Side-chain replacements in a minibinder against a Halomonadaceae protein-tyrosine-phosphatase

The target, a protein-tyrosine-phosphatase from Halomonadaceae: MFDSILVVCSGNLCRSPVATALLQVRLPGRVIRSAGLSANLQEGLGVASTARELAEADGLNVQHHRSRSLRREWLENVDLVLVMTESQRLAIGDMAPEATGRTFLFGRWLEGGGPQGVEIPDPYRKSRESYIHVHRLLVNAADEWQRKITL

The starting binder, 86 residues long: QNKKEIEDDLHFVQLFLFVGAFKIYRRLKAKPKKNVKEMEKELKKLFKKYKKEFRKLGFSDKIFNNFKNFVERLLLDPFIKLVKKQ

In silico complex, binder last:
């Protein structure tokens, strides 16, 4: 049912590429890609160094990732859109209202969040501990999506 | 059995049904049928496929029939009218 998934954050550098790699390992045979929403996004960049180190320590391969800006047309053909924050969820709805019912927080199934789930904060330009916290949230959220989508 | 697990399961079922209907809508829109009979034939094939997916996830045939009724009556009316107009 969920054969194509688009994971979105702001810069496409610290959160969505790692979330994508986590889902690709957990949900083989699906098309899972990422993009960024920031107006100031620089395309063609690799995963941020601290996020890449943590991902590689977790056995993930993110070396081929290149950052890219979300294009509205990509929302028309994906089954599920996963975002990091409520403001990003609302931004997807503004861009493509027809995608609203298919757009969820990546942390939707985690405990301790609001009605839409747990938001995953931006670790950019913050401490290594912030990156570790974010990585743990991404792992736990990916595990819950795997549990929901598979038997 | 906590309240959060029950509420999350219901919300996931709603998501699953909505995405299923969206995929059927998108497929029929991409490959328009010439008449209502051809649309119904293609729809029967899709429902047979998705019934298997519902069963794999442990959904009852009652949940599948509610999905089928939703797709046939509420989602496809615009497509049926468009096909008849041509």
């Amino acid at each position: 049912m969920f054969d194509s998934i688009l994971v979105v954050c702001s810069g496409n550098l610290c959160r969505s590429p790692v979330a994508t790699a986590l889902l690709q390992v957990r949900l083989p045979g699906r098309v899972i890609r990422s993009a960024g929403l920031s107006a100031n996004l620089q395309e063609g960049l690799g995963v941020a160094s601290t996020a890449r180190e943590l991902a590689e320590a977790d056995g993930l391969n993110v070396q081929h990732h290149r950052s890219r800006s979300l294009r509205r047309e990509w929302l028309e053909n994906v089954d599920l859109v996963l975002v990091m924050t409520e403001s990003q969820r609302l931004a997807i709805g503004d861009m493509a209202p027809e995608a609203t019912g298919r757009t969820f927080l990546f942390g939707r199934w985690l405990e301790g969040g609001g009605p839409q789930g747990v938001e995953i904060p931006d670790p950019y330009r913050k401490s290594r501990e912030s990156y570790i916290h974010v990585h743990r949230l991404l792992v736990n959220a990916a595990d819950e999506w795997q549990r929901k989508i598979t038997l | 059995q906590n309240k959060k697990e029950i509420e999350d399961d219901l919300h996931f079922v709603q998501l699953f049904l909505f995405v299923g209907a969206f995929k059927i809508y998108r497929r029929l829109k991409a490959k328009p049928k010439k008449n209502v009979k051809e649309m119904e034939k293609e729809l029967k094939k899709l429902f047979k496929k998705y019934k298997k997916e519902f069963r794999k996830l442990g959904f009852s045939d009652k949940i599948f029939n509610n999905f089928k009724n939703f797709v046939e009556r509420l989602l496809l009316d615009p497509f049926i009218k468009l096909v008849k107009k041509q």

The site on the target has a hydrophobic centre formed by Phe2, Leu80, Phe104, Trp109 and Trp145. Target Asp3, Glu76 and Asp79 make one edge acidic, while Arg108 and Lys148 bring positive charge to another. The binder lays its first helix across this surface.

All structures and outcomes here are computed rather than measured, with each effect drawn from a comparison of predicted interfaces. Every replacement is in the binder, and each variant is compared with the baseline, the best design so far.

1. Binder Leu15 sits among target Phe2, Leu80, Phe104 and Trp145. Is it true, as a colleague thinks, that L15F binds more poorly than the starting baseline? Result: Yes, predicted binding is far weaker. The variant cannot be placed reliably on the target. Phenylalanine is hydrophobic too, so the likely problem is a rigid ring too large for the pocket.

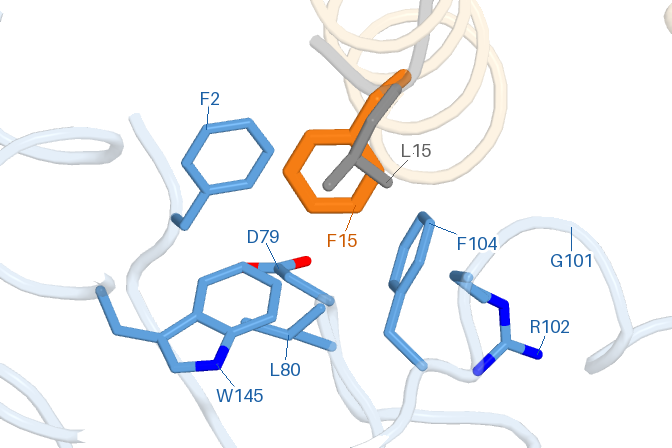
L15F beside target Phe2, Leu80, Phe104 and Trp145, with the old side chain gray, the new one orange and target residues blue. Only one of the repeated predictions is pictured each time, with dashes for its possible hydrogen bonds; the description keeps to bonds found in a majority of the models.

2. L15R/F16W changes the same leucine along with binder Phe16, which rests against target Met1 and Phe2. Would swapping the baseline for this variant improve binding? Result: No, a large predicted setback. No dependable arrangement emerges. Burying arginine's charge in a hydrophobic pocket is a plausible cause, although the bulkier tryptophan may contribute.

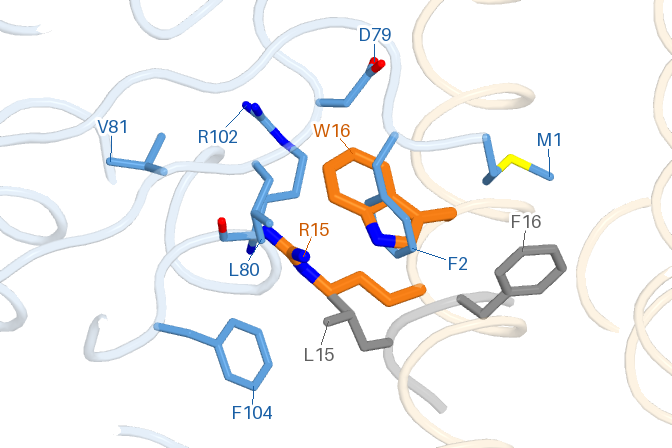
L15R/F16W laid onto the baseline pose, near target Met1, Phe2, Leu80 and Phe104.

3. Binder Lys4 touches target Glu111, and binder Phe12 lies against target Phe2, Trp109, Lys148 and Ile149. Where does K4M/F12D stand relative to the baseline? Result: Far behind in the prediction. The modelled complex is too uncertain to read. Aspartate probably cannot substitute for a ring in such nonpolar surroundings, but neither replacement is tested alone.

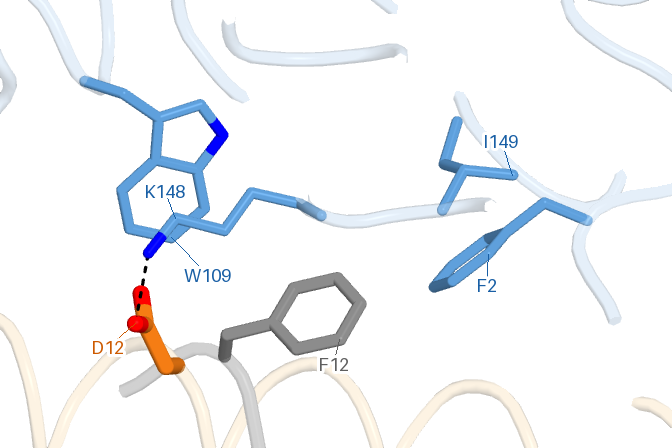
F12D with target Phe2, Trp109, Lys148 and Ile149.

4. Binder Phe22 leans on target Arg102. Is a colleague justified in suspecting that F22I weakens binding? Result: Yes, it is predicted to bind more poorly. The binder's placement becomes uncertain, so contacts offer no explanation. Isoleucine branches close to the backbone, a shape that may fit this helical position awkwardly.

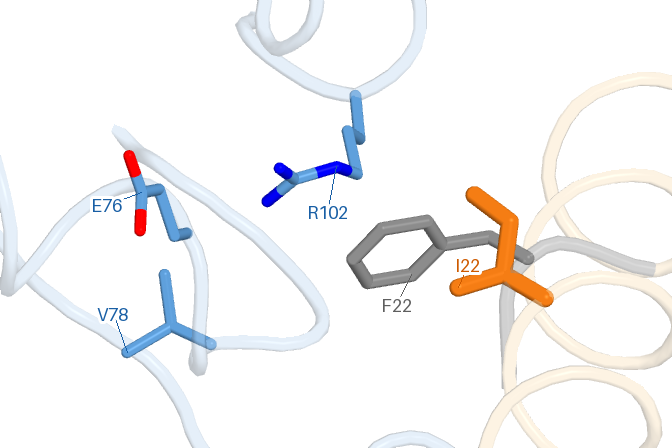
F22I with target Glu76, Val78 and Arg102.

5. Binder Arg26 forms a salt bridge with target Asp79 and lies against target Asn77, hydrogen bonding to its backbone. Would adopting R26F improve on the baseline? Result: No, the computed setback is large. The variant finds no well-defined position on the target. A bulky, rigid ring may be hard to accommodate at this polar edge.

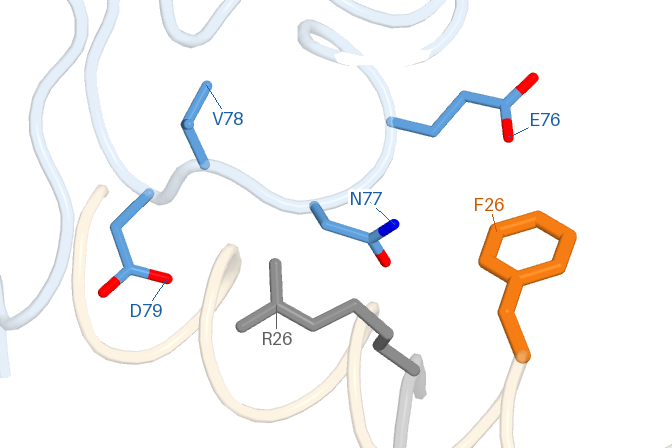
R26F laid onto the baseline pose, near target Glu76, Asn77, Val78 and Asp79.

6. Binder His11 hydrogen bonds to target Arg108 and touches Trp109, while binder Phe67, in the third helix, has no lasting target contact. Where does H11A/F67Y stand? Result: Far ahead in predicted binding, and it becomes the baseline. Ala11 meets target Phe104 and Trp109, and Tyr67 stays off the interface. Binder Leu15, Phe22 and Lys23 gain contacts, while Asp9 and Phe12 lose some. Removing the polar histidine may let the helix settle differently, though the credit cannot be divided between the replacements.

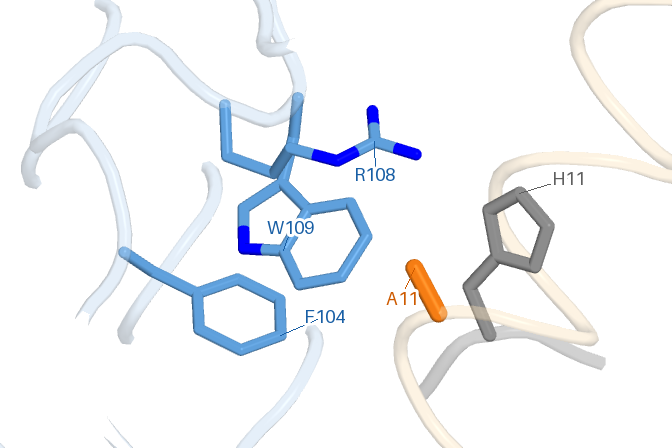
H11A with target Phe104, Arg108 and Trp109.

7. Binder Ala11 now touches target Phe104 and Trp109, and binder Arg26 still bonds to target Asn77 and Asp79. Is it true that A11M/R26E binds more poorly than this baseline? Result: Yes, far more poorly, as modelled. Met11 additionally reaches target Arg108, but Glu26 only grazes target Glu76, which loses its salt bridge to binder Lys29. Repulsion between glutamate and the acidic edge seems likely, although the pair does not isolate it.

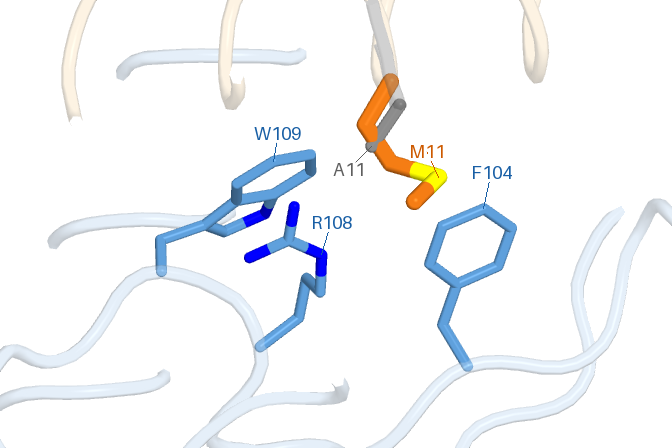
A11M with target Phe104, Arg108 and Trp109.

8. Binder Phe16 rests against target Met1 and Phe2. Would swapping the baseline for F16K improve binding? Result: Yes, a predicted improvement, and it is carried forward. Lys16 keeps both contacts, and binder Phe12 regains target Phe2. Lysine's hydrocarbon stem may supply all the packing needed here, while its charged tip tolerates water better than a ring does.

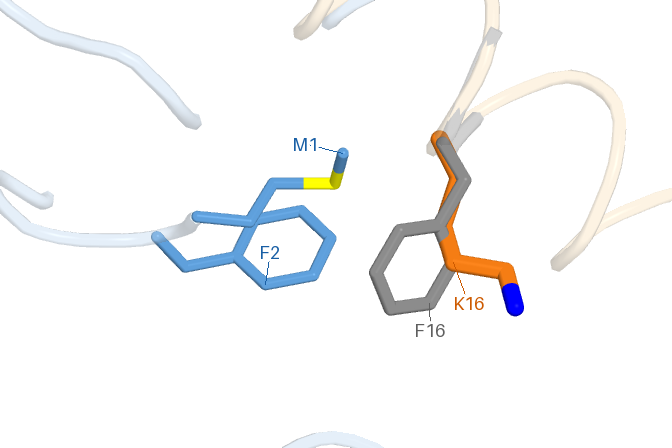
F16K with target Met1 and Phe2.

9. Binder Leu75, in the third helix, just brushes target Glu98. Where would you place L75F relative to the baseline? Result: Level in the prediction, so it is not kept. Phe75 makes the same faint contact. Binder Phe22 gains target Val78, and binder Lys4 loses a hydrogen bond to the target backbone. This peripheral position apparently has room for a ring but little use for one.

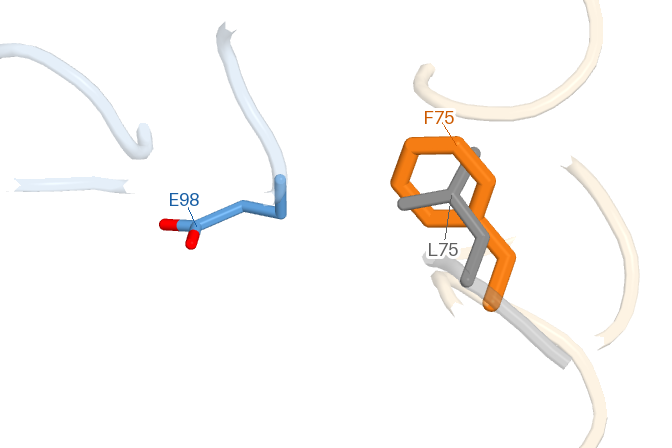
L75F with target Glu98.

10. Binder Asp8 pairs with target Arg108 and touches Trp109, while binder Val19 sits against target Met1, Phe2 and Asp79. Would D8V/V19Y be an improvement? Result: No, a predicted setback. Tyr19 adds hydrogen bonds to target Asp79 and the Phe2 backbone. Val8 keeps target Trp109 but forfeits the salt bridge, and binder Lys4 loses its contacts. Loosening the start of the helix may outweigh the new bonds, or tyrosine may itself fit poorly.

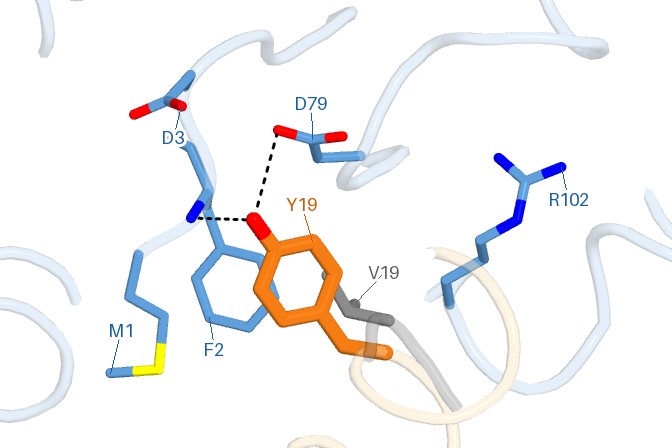
V19Y with target Met1, Phe2, Asp3, Asp79 and Arg102.

11. Binder Phe22 touches target Glu76 and Arg102, and binder Arg26 bonds to target Asn77 and Asp79. Would switching to F22Q/R26I strengthen binding? Result: No, it is computed to be a lateral change. Gln22 keeps target Arg102 and hydrogen bonds to the Glu76 backbone, while Ile26 only skims target Glu76 and Asn77. Either the new bond offsets the loss of arginine's, or those bonds matter less than they appear to.

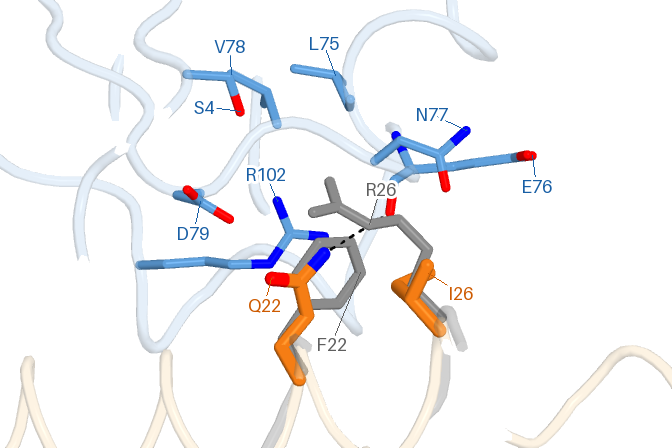
F22Q/R26I with target Glu76, Asn77, Asp79 and Arg102.

12. Binder Ala11 faces target Phe104 and Trp109. Where does A11W stand against the baseline? Result: Level in predicted binding, so alanine stays. Trp11 keeps both contacts and reaches target Arg108, whose charge is no longer close to binder Lys4. Since so large a side chain is tolerated, nonpolar character may matter more here than small size.

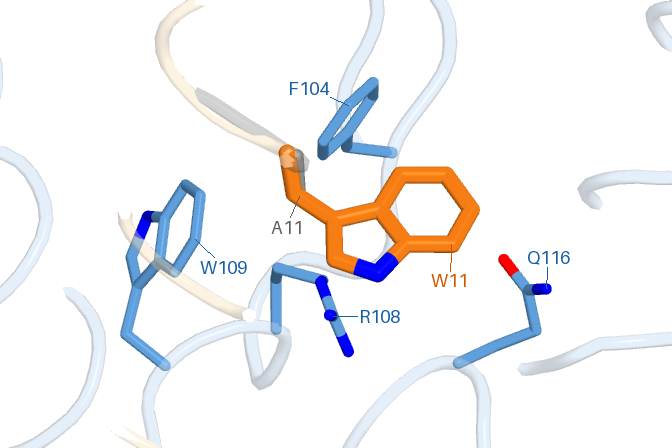
A11W with target Phe104, Arg108, Trp109 and Gln116.

13. Binder Phe18 lies over target Gly101. A colleague expects F18Q to bind more poorly; do you agree? Result: No, predicted binding is comparable, and the baseline stands. Gln18 covers the same glycine, which suggests that this contact does not depend on an aromatic ring.

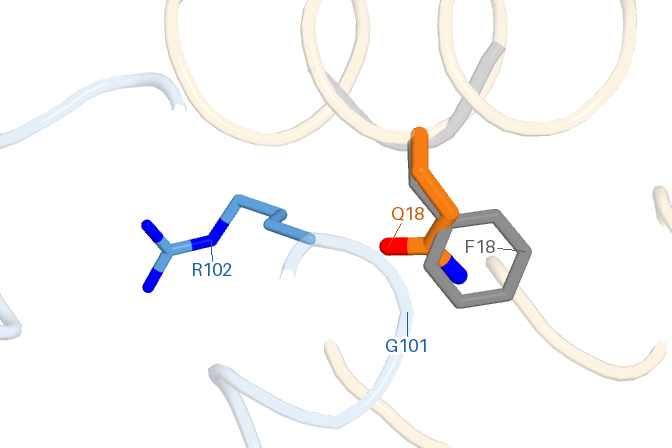
F18Q with target Gly101 and Arg102.

14. Binder Asn2, in the loop before the first helix, makes no sustained contact with the target. Would taking N2T improve the design? Result: Yes, predicted binding improves, and this becomes the baseline. Thr2 does not engage the target either, so contacts do not explain the gain. Threonine can cap the start of a helix, but so can asparagine.

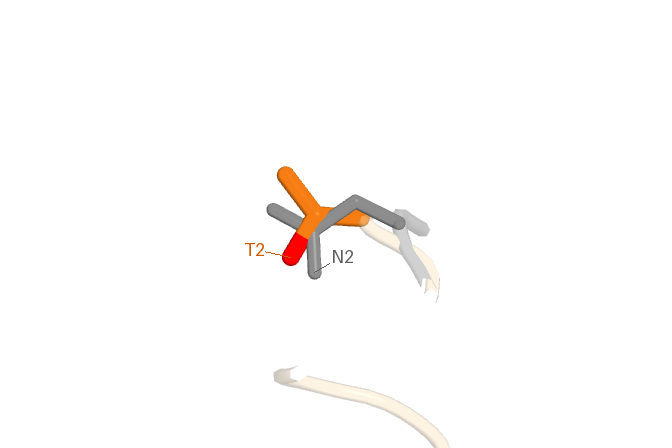
N2T, with no target residue close enough to be drawn.

15. Binder Phe22 touches target Glu76 and Arg102. Binder Lys23 forms salt bridges with target Asp3 and Asp79 and hydrogen bonds to the Met1 backbone. Where does F22L/K23R stand? Result: Far behind the baseline, as computed. Arg23 keeps lysine's bonds, and binder Arg26 gains contacts. However, target Glu76 loses its contacts with binder position 22 and Lys29, and binder Phe18 and Leu74 lose some packing. The new shapes may shift the helix, and either replacement could be responsible.

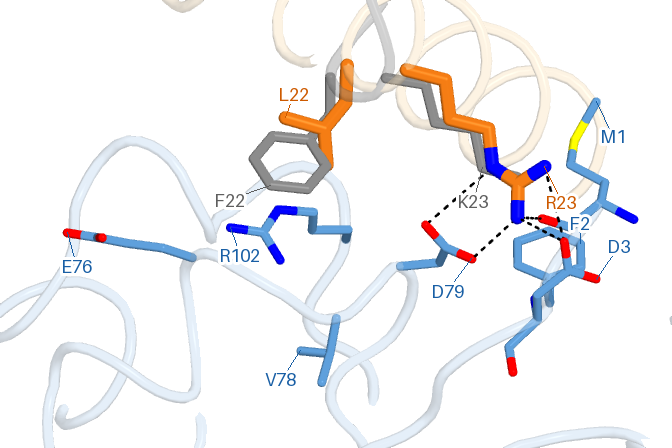
F22L/K23R with target Met1, Asp3, Glu76, Asp79 and Arg102.

16. Neither binder Gln1, at the chain's tip, nor binder Met39, in the second helix, consistently touches the target. Is it true that Q1K/M39F binds more poorly? Result: No, modelled binding is comparable, and the baseline is unchanged. Both new side chains also remain outside the interface, which probably explains the lack of effect.

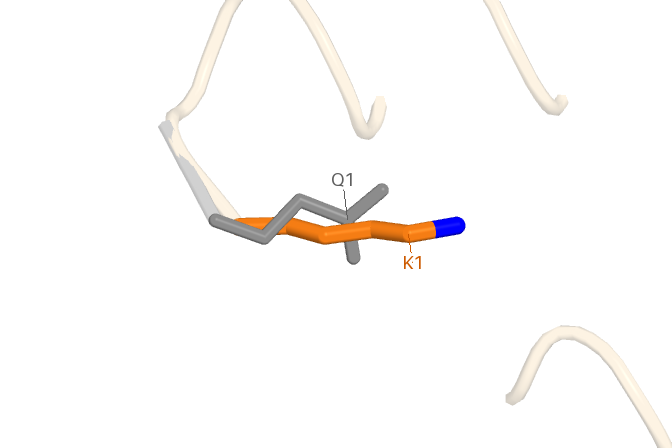
Q1K, with no target residue near enough to be shown.

17. Binder Lys23 bonds to target Met1, Asp3 and Asp79, and binder Leu75 now rests on target Glu98. Would exchanging the baseline for K23F/L75K help? Result: No, a large setback is predicted. Neither new residue holds a target contact. Binder Arg26 loses its salt bridge, and binder Asp77 approaches the like-charged target Glu98. Leaving the target's aspartates without a positive partner is probably costly, though L75K may share the blame.

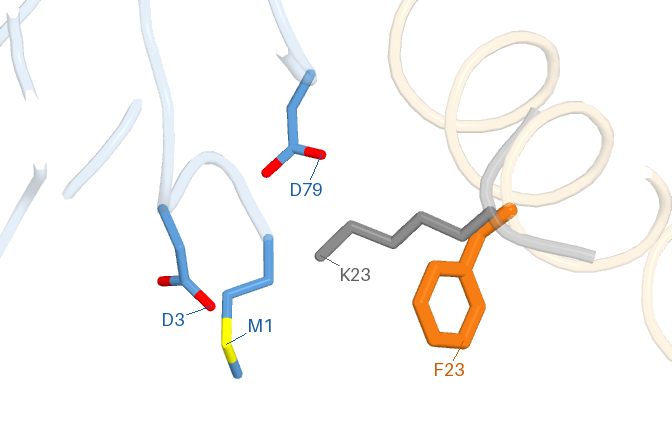
K23F with target Met1, Asp3 and Asp79.

18. Binder Phe12 sits against target Phe2, Trp109 and Lys148. Where does F12W fall relative to the baseline? Result: Level in the prediction, so phenylalanine remains. Trp12 keeps those contacts and adds target Ile149. The surface seems to accept either aromatic side chain without rewarding the extra area.

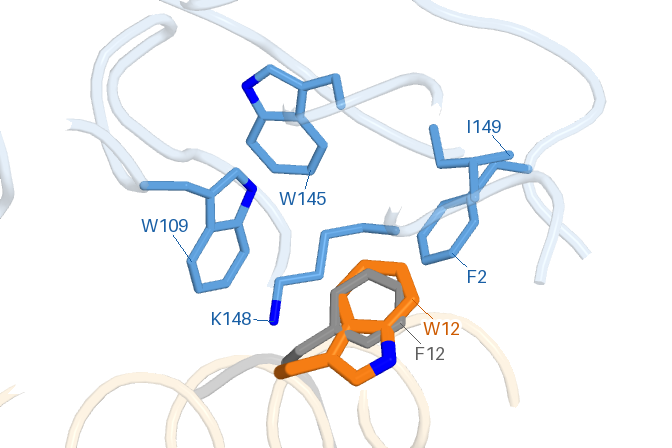
F12W with target Phe2, Trp109, Trp145, Lys148 and Ile149.

19. In the third helix, binder Phe70 covers target Thr100 and Gly101, and binder Leu75 touches target Glu98. Does F70Q/L75K bind more poorly, as a colleague supposes? Result: Yes, predicted binding is far weaker. Both positions disengage, and binder Phe18 and Leu74 lose packing, despite some new contacts along the first helix. Polar side chains probably disrupt a hydrophobic cluster on this flank, but neither replacement is tested alone.

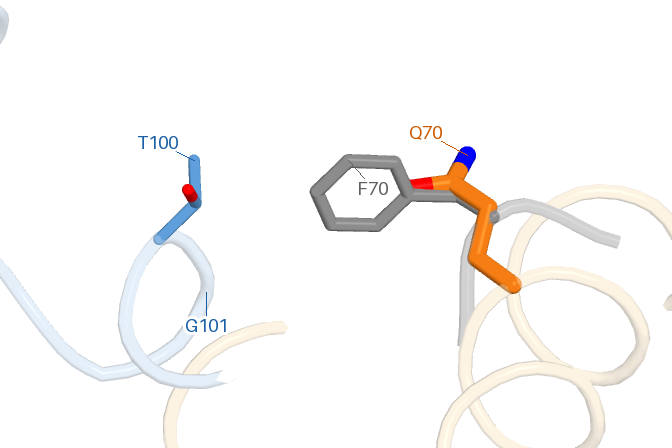
F70Q with target Thr100 and Gly101.

The best design overall is variant 14, which carries N2T/H11A/F16K/F67Y. It is predicted to bind far better than the start, and its interface is modelled with confidence.

Its sequence: QTKKEIEDDLAFVQLKLFVGAFKIYRRLKAKPKKNVKEMEKELKKLFKKYKKEFRKLGFSDKIFNNYKNFVERLLLDPFIKLVKKQ

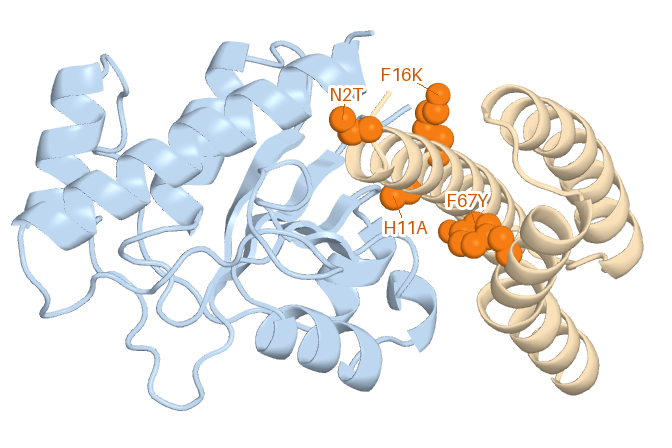
The whole final complex, with the target pale blue, the binder pale orange and side chains that differ from the start as orange spheres.

The predictions favor a binder helix with a nonpolar middle and complementary charges toward its ends. At the centre, they favor leucine at binder position 15, an aromatic ring at 12, and alanine or tryptophan at 11. The best design also keeps a compact valine at 19, and lysine is preferred to phenylalanine at 16.

At the edges, the favored design pairs binder Asp8 and Asp9 with target Arg108 and Lys148, and presents binder Lys23, Arg26 and Lys29 to the acidic patch of target Asp3, Asp79 and Glu76. Hydrophobic binder Phe70, Leu74 and Leu75 cover the flank around target Glu98 and Thr100. Glutamine is tolerated at binder position 18, and at 22 alongside isoleucine at 26. Away from the interface, binder Thr2 helps for reasons the contacts do not show, and Tyr67 is never assessed alone.

The predictions argue against phenylalanine at binder position 15 or 26 and isoleucine at 22. With less certainty, because the evidence comes from paired replacements, they also argue against charge in the hydrophobic centre, an acid facing the acidic edge, replacing binder Asp8 or Lys23, and making the third helix's contact face polar.